A binder for this site on Immunity protein 8, from Rhizobiaceae, had to satisfy two kinds of chemistry at once. Aromatic and aliphatic side chains offered surface to bury, but among them lay charged residues and exposed backbone groups, which are costly to take out of water without a polar partner.

Target sequence: MSSVTVRVYIVQPDSELQLLLEADTDYFGGSIPSEGDVFSFFRDARHFRVERRQFLPSKERDRGWALMCSEVTEAIYTNVAVTWALDSDWATEIELKLIEEHAREARRQLKLTTKKASKID

Starting minibinder, 71 residues: SYADFMQGRFDSLGIDINDPSGEKLMQLFILLVQQLINEAQEIGNEAGMKVKAELEVFLEKLREMLEEMQQ

A model of the two together, with the target as the first chain:
């Protein structure tokens, strides 16, 4: 199966491009992400939307796509990434149970902390 | 503080930054912290916004630790 280069860039406020990922169509399951698609990177829990894509020829057999992305911070993307991790074999059953227990405790404490928590002795 | 509570939760995970086998658990915990930031913001009151601010500082600390794990 031949693959096509796909380079993912973040467009900075000054219009400079930062290379985020150099990959190919195999990395993306045989296709090229479209305008509006969102990537999630677990390294730092960040999400990026494809704003534009551009095909670029090369001197030899290497032809490719540049994906120009911007960071998105809407909560839905983090929620999807968490749900994905919990639904898959991405982590071990022990790791998932541990995180789920910590999540329950963290949310319980969040409710207490953001209300007038009573002091009980 | 809520950040101190979360530091305690993190410590109980037993992640050794010198052992790369803990990287996935670290990434999951970072995602959890981001979810809590979003939920604190949704609450929207003064206490929620304070929690959000505390967790944003904590999140950056966790990101730096993850970078050290990944060298």
């Amino acid at each position: 199966m031949s693959s096509v280069t796909v380079r993912v860039y973040i467009v900075q406020p000054d219009s400079e491009l930062q290379l985020l990922l150099e990959a190919d169509t195999d990395y993306f399951g045989g296709s090229i992400p479209s305008e509006g698609d969102v990537f999630s990177f677990f390294r730092d829990a960040r999400h990026f939307r494809v704003e534009r894509r551009q095909f670029l020829p090369s001197k030899e057999r290497d032809r490719g796509w540049a994906l120009m992305c911007s960071e998105v911070t809407e909560a839905i993307y983090t929620n999807v990434a968490v749900t994905w991790a919990l639904d898959s074999d991405w982590a071990t059953e022990i790791e998932l149970k541990l995180i789920e227990e910590h999540a329950r405790e963290a949310r319980r404490q969040l409710k207490l902390t953001t209300k007038k928590a009573s002091k009980i002795d | 503080s809520y950040a101190d509570f979360m530091q305690g939760r993190f410590d109980s995970l037993g992640i050794d930054i010198n052992d790369p086998s803990g990287e996935k658990l670290m990434q999951l915990f970072i995602l959890l912290v981001q979810q809590l930031i979003n939920e604190a913001q949704e609450i929207g009151n003064e206490a929620g916004m304070k929690v959000k601010a505390e967790l944003e500082v904590f999140l950056e600390k966790l990101r730096e630790m993850l970078e050290e794990m990944q060298q």

The binder's first helix lay along the target helix bearing H102 and A106. Its second ran from target W90 and I99 past V82 to R107, and its third reached target R43 and T114. All structures and binding outcomes here were computed, not measured.

## Variant 1: A40W

The model suggested that A40W left affinity lower than before. In the second helix, alanine had only grazed target L110, whereas tryptophan lay against L110 and T113. Binder Y2 lost target L110 and binder I43 lost target T114, so the indole may have crowded its neighbours.

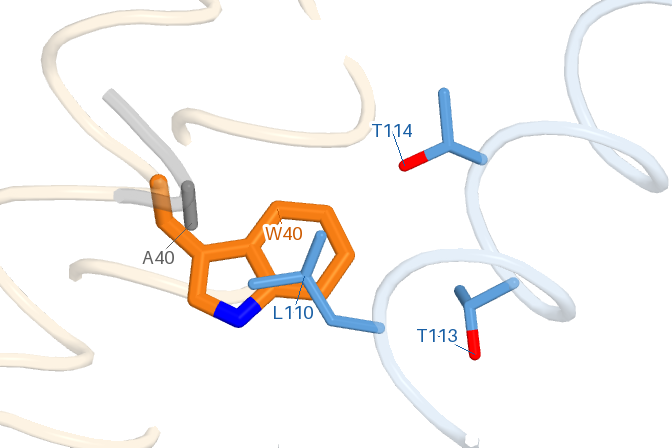
A40W near target L110, T113 and T114, with the old side chain gray, the new one orange and target residues blue. In every panel, a dashed line is a polar contact in that particular model; a bond that most other predictions lack is treated as absent in the text.

## Variant 2: Q27S

Between Q27S and the parent, the predicted advantage went to the variant. Glutamine, in the second helix, had rested on target F42 and W90. Serine instead met target R43 and hydrogen-bonded to its backbone, while binder K24 gained a salt bridge to target E95. A short polar side chain probably suited this loop better. The variant became the parent.

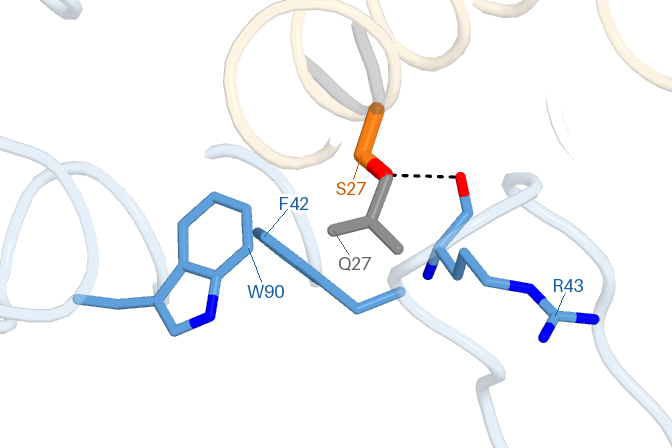
Q27S beside target F42, R43 and W90.

## Variant 3: A47P

With A47P, computed association was on par with the parent's. Near the start of the third helix, where proline is often tolerated, both residues touched target T114. Binder K24 lost its salt bridge without evident cost. The replacement was not kept.

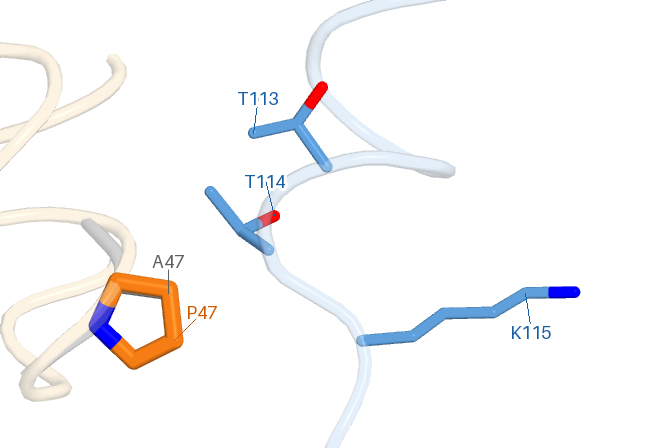
A47P beside target T113, T114 and K115.

## Variant 4: L25V+L31I+N38L

The model suggested that L25V+L31I+N38L lowered affinity. In the second helix, V25 kept target E95 but lost L98 and I99, I31 kept F42 but lost A45 and V82, and L38 touched A75 as asparagine had. Binder Q35 also lost its hydrogen bond to target N79. The β-branched residues may have lacked leucine's reach, though no replacement was tested alone. The parent stood.

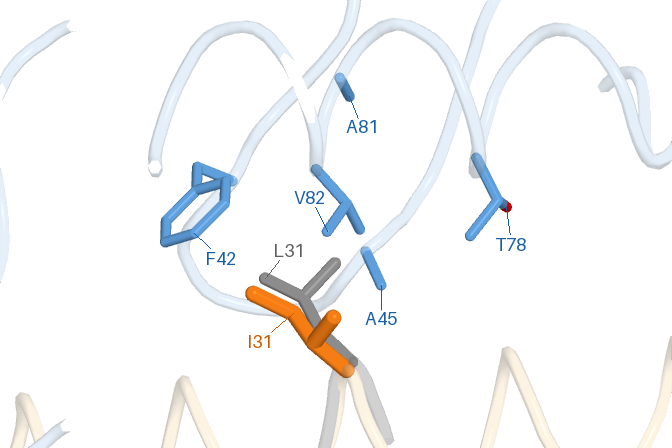
L31I among target F42, A45, T78, A81 and V82.

## Variant 5: Y2F+Q7E+S27Q

Against Y2F+Q7E+S27Q, the parent held the predicted advantage and was retained. In the first helix, F2 lacked tyrosine's hydrogen bond to the target A106 backbone, and position 7 made no lasting contact either way. Q27 gave up the target R43 backbone for contact with W90. Undoing the earlier gain at 27 was a plausible cause.

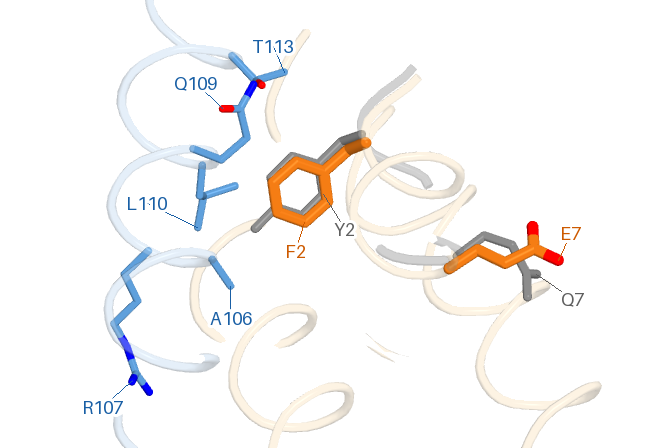
Y2F and Q7E, shown with target A106, R107, Q109, L110 and T113.

## Variant 6: L13M+L31Q+L66M

For the binder carrying L13M+L31Q+L66M, computed association was favored over the parent's. M13, in the first helix, kept target H102 but lost L98; M66, in the third, kept target R43 but lost D44. Q31 preserved leucine's contacts with target F42, A45 and V82 and added a hydrogen bond to the F42 backbone. Binder R63 also bonded to the target A45 backbone. Credit could not be divided, and all three replacements were carried forward.

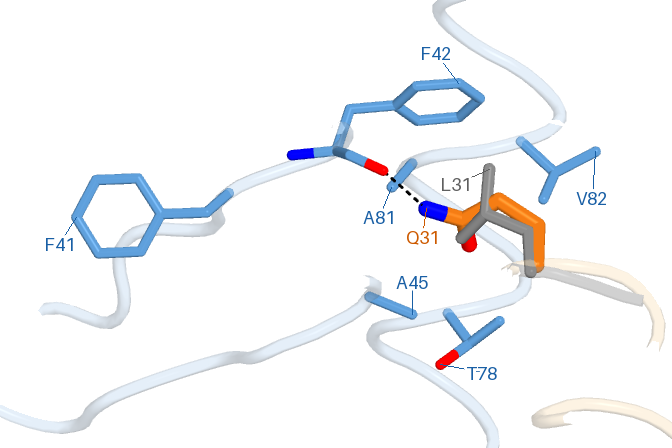
L31Q among target F41, F42, A45, T78, A81 and V82.

## Variant 7: M66D

The model suggested that M66D weakened binding. Aspartate kept methionine's contact with target R43 and added a salt bridge, but binder S27 lost target F42 and binder F29 lost target I99. An exposed ion pair may not have repaid the cost of desolvating a carboxylate. Methionine stayed.

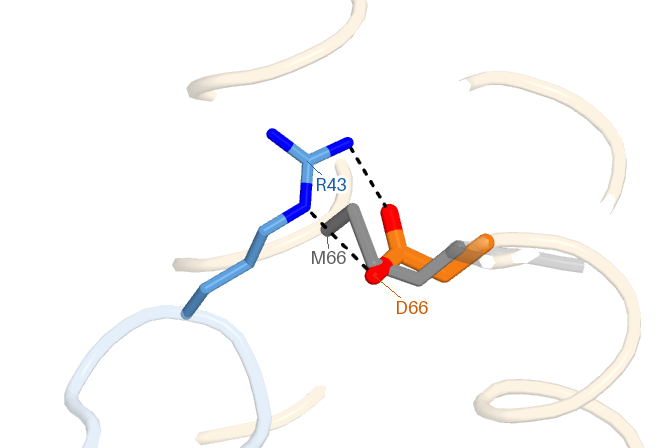
M66D beside target R43.

## Variant 8: Q31L

Q31L and the parent tied in predicted binding. Leucine kept target A45 and V82 but lost F42, and binder S27 and R63 lost hydrogen bonds to the target's R43 and A45 backbone. Binder Q35 regained target V82. Glutamine remained, although it seemed unlikely to explain the gain in variant 6 alone.

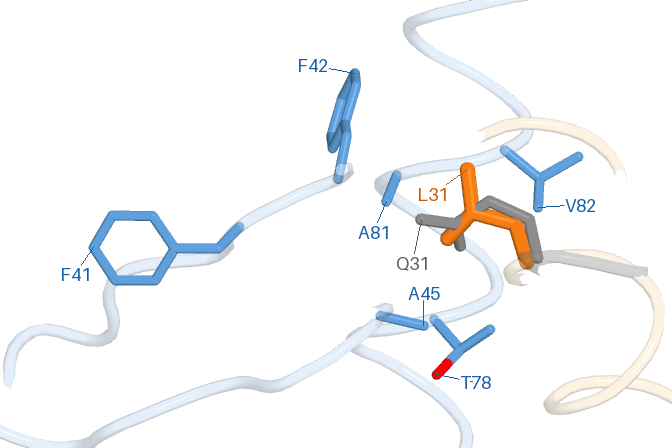
Q31L among target F41, F42, A45, T78, A81 and V82.

## Variant 9: M13E

With M13E, modelled association matched the parent's. Glutamate touched target H102, as methionine had, and added a hydrogen bond to it, while binder L25 lost target L98. The position apparently accepted polar and nonpolar side chains alike. The parent was unchanged.

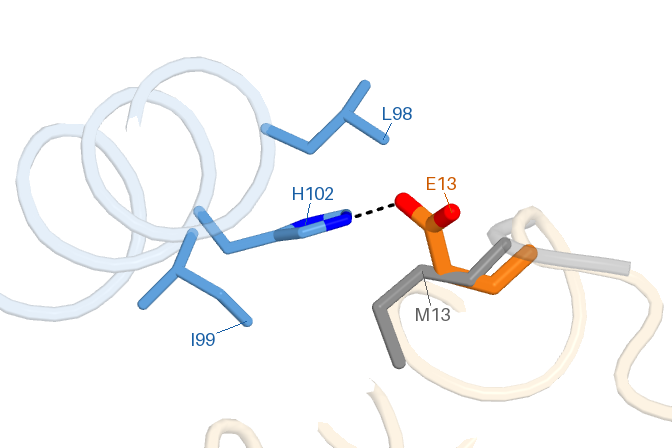
M13E near target L98, I99 and H102.

## Variant 10: Y2F

The model suggested that Y2F left affinity where it was. The ring still lay on target Q109 and L110, without the T113 contact or the hydrogen bond to the A106 backbone. The hydroxyl thus appeared dispensable, pointing further toward S27Q in variant 5. Tyrosine was retained.

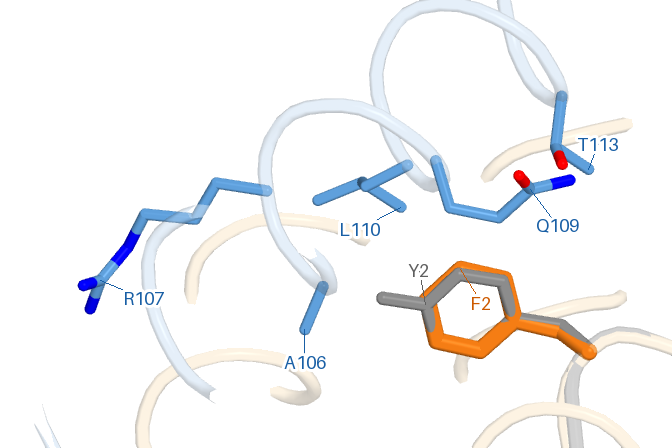
Y2F beside target A106, R107, Q109, L110 and T113.

## Variant 11: G48H

G48H drew level with the parent in predicted binding and was not adopted. Glycine, in the third helix, had scarcely reached target T114; histidine contacted both T114 and L110. However, binder I43 lost target L110 and binder Q35 lost its hydrogen bond to target R107, so gains and losses may have cancelled.

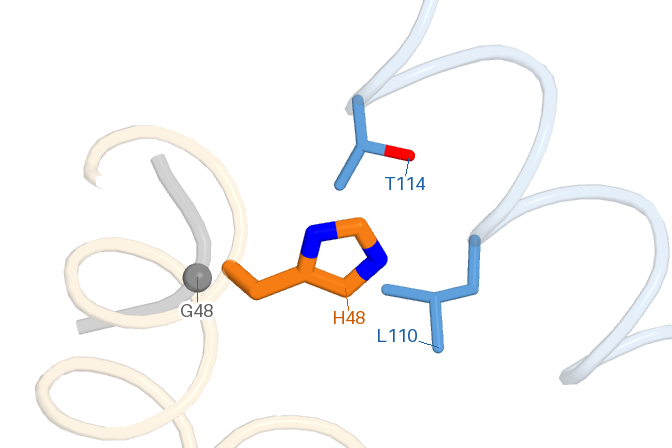
G48H beside target L110 and T114.

## Variant 12: L25Y+S27D+Q31L

For the binder carrying L25Y+S27D+Q31L, computed association was strongly disfavored relative to the parent's. Y25 lost target L98, and D27 lost target R43 along with the backbone hydrogen bond. L31 traded its hydrogen bond for contacts with target A81 and W90. Since Q31L alone had been neutral, suspicion fell on the other replacements; aspartate, for instance, cannot donate to a backbone carbonyl as serine can. None was kept.

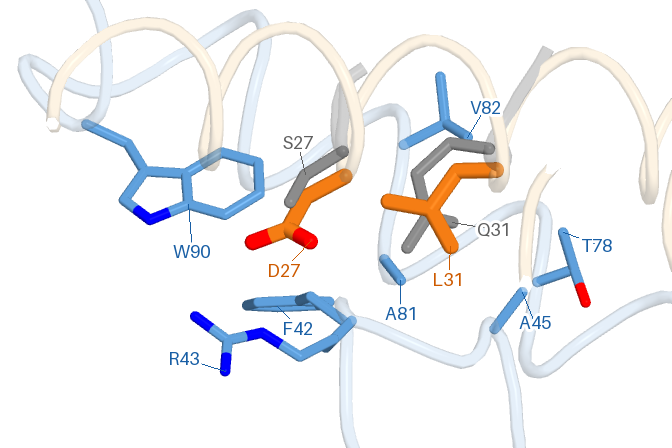
Q31L and S27D among target F42, R43, A45, T78, A81, V82 and W90.

## Variant 13: R9H+K24R+I30Y

The model suggested that R9H+K24R+I30Y left affinity far lower. H9, in the first helix, preserved arginine's contacts with target H102 and E105. In the second, R24 exchanged a hydrogen bond to the target W90 backbone for a salt bridge with E95, and Y30 largely withdrew from target D44. Binder E23 lost its salt bridge to target R43. The grip on the target's loops may have loosened, but no single cause was isolated. The parent stood.

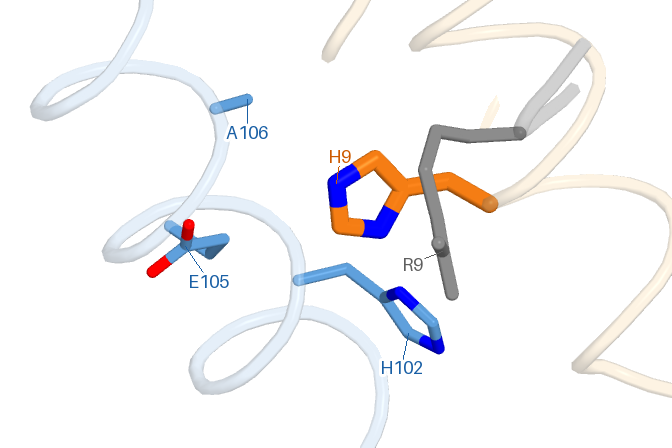
R9H beside target H102, E105 and A106.

## Variant 14: S21D+L32M+Q34I

Against S21D+L32M+Q34I, the parent kept its place with a large predicted advantage. All three lay in the second helix. Serine had barely reached target E95, and D21 put a like charge near it. M32 still touched target H102 and A103, and I34 target A45 and T78, but binder L25 and F29 lost target I99. Repulsion and disturbed packing were both plausible causes.

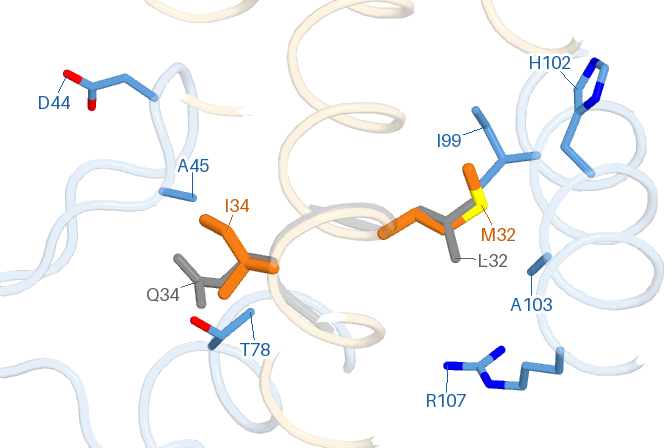
L32M and Q34I among target D44, A45, T78, I99, H102, A103 and R107.

## Variant 15: L28F

With L28F, computed association was favored over the parent's. Leucine, in the second helix, had touched target F42, W90, E95, L96 and I99. Phenylalanine gave up E95 and L96 but reached A85, L86 and A91, and binder K24 regained its salt bridge to target E95. The ring probably filled this hydrophobic pocket more completely. The variant became the parent.

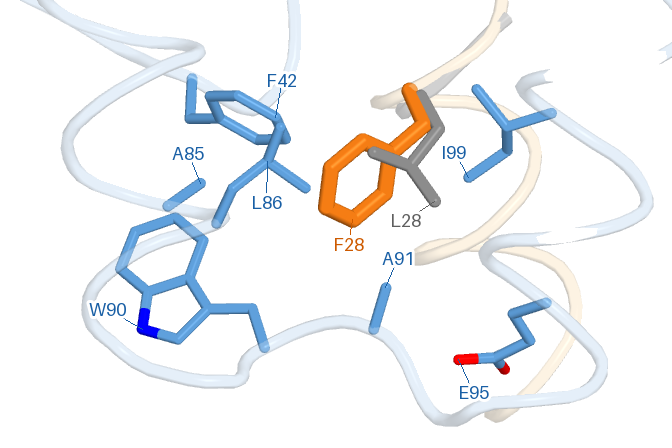
L28F among target F42, A85, L86, W90, A91, E95 and I99.

## Variant 16: F28Q

The model suggested that F28Q sharply reduced affinity. Glutamine kept only target F42 and I99, and the salt bridge from binder K24 disappeared. A smaller, polar side chain presumably left the pocket underfilled and its own amide unpaired. Phenylalanine stayed.

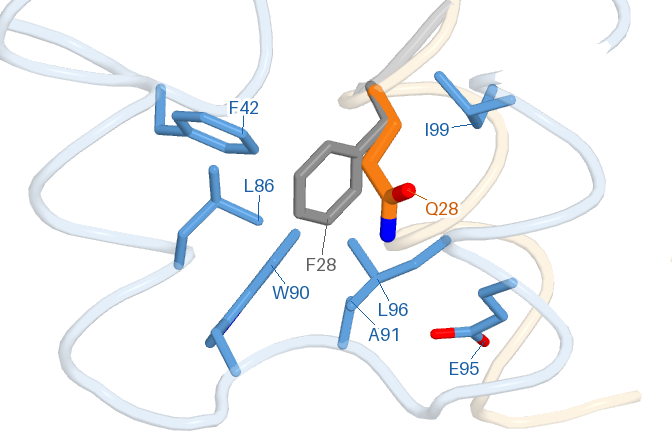
F28Q among target F42, L86, W90, A91, E95, L96 and I99.

## What the site asked of a binder

The best design was variant 15, which carried L13M+Q27S+L28F+L31Q+L66M. Its interface was modelled with confidence, and it was predicted to bind far better than the starting design.

Final sequence: SYADFMQGRFDSMGIDINDPSGEKLMSFFIQLVQQLINEAQEIGNEAGMKVKAELEVFLEKLREMMEEMQQ

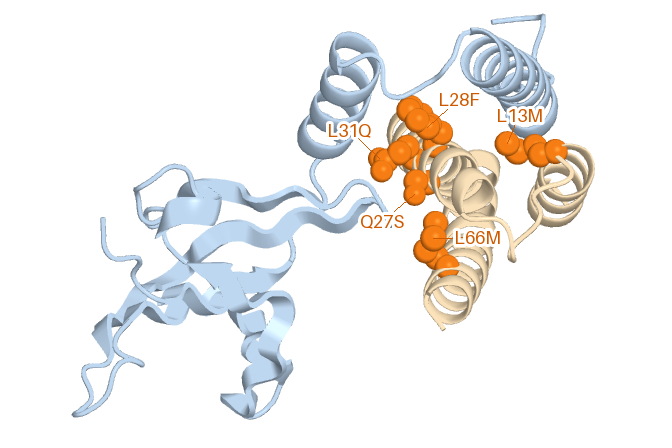
The final complex, with the target pale blue, the binder pale orange and side chains differing from the start as orange spheres.

The predictions favored an interface built around the binder's second helix. The clearest preferences were an aromatic ring at 28, in the pocket lined by target F42, L86, W90 and I99, and a small hydrogen-bond donor at 27, against the target R43 backbone. Around these, binder L25 and L32 covered the target helix from L98 to A103, while binder K24, Q35 and E39 supplied polar partners for target E95, N79 and R107.

The model was tolerant of either tyrosine or phenylalanine at binder position 2, methionine or glutamate at 13, and glutamine or leucine at 31. It disfavored a polar amide at 28, tryptophan at 40 and aspartate at 66. Combined replacements argued, less firmly, against changing L25 or placing an acid near target E95. An added hydrogen bond or salt bridge was no guarantee of stronger predicted binding.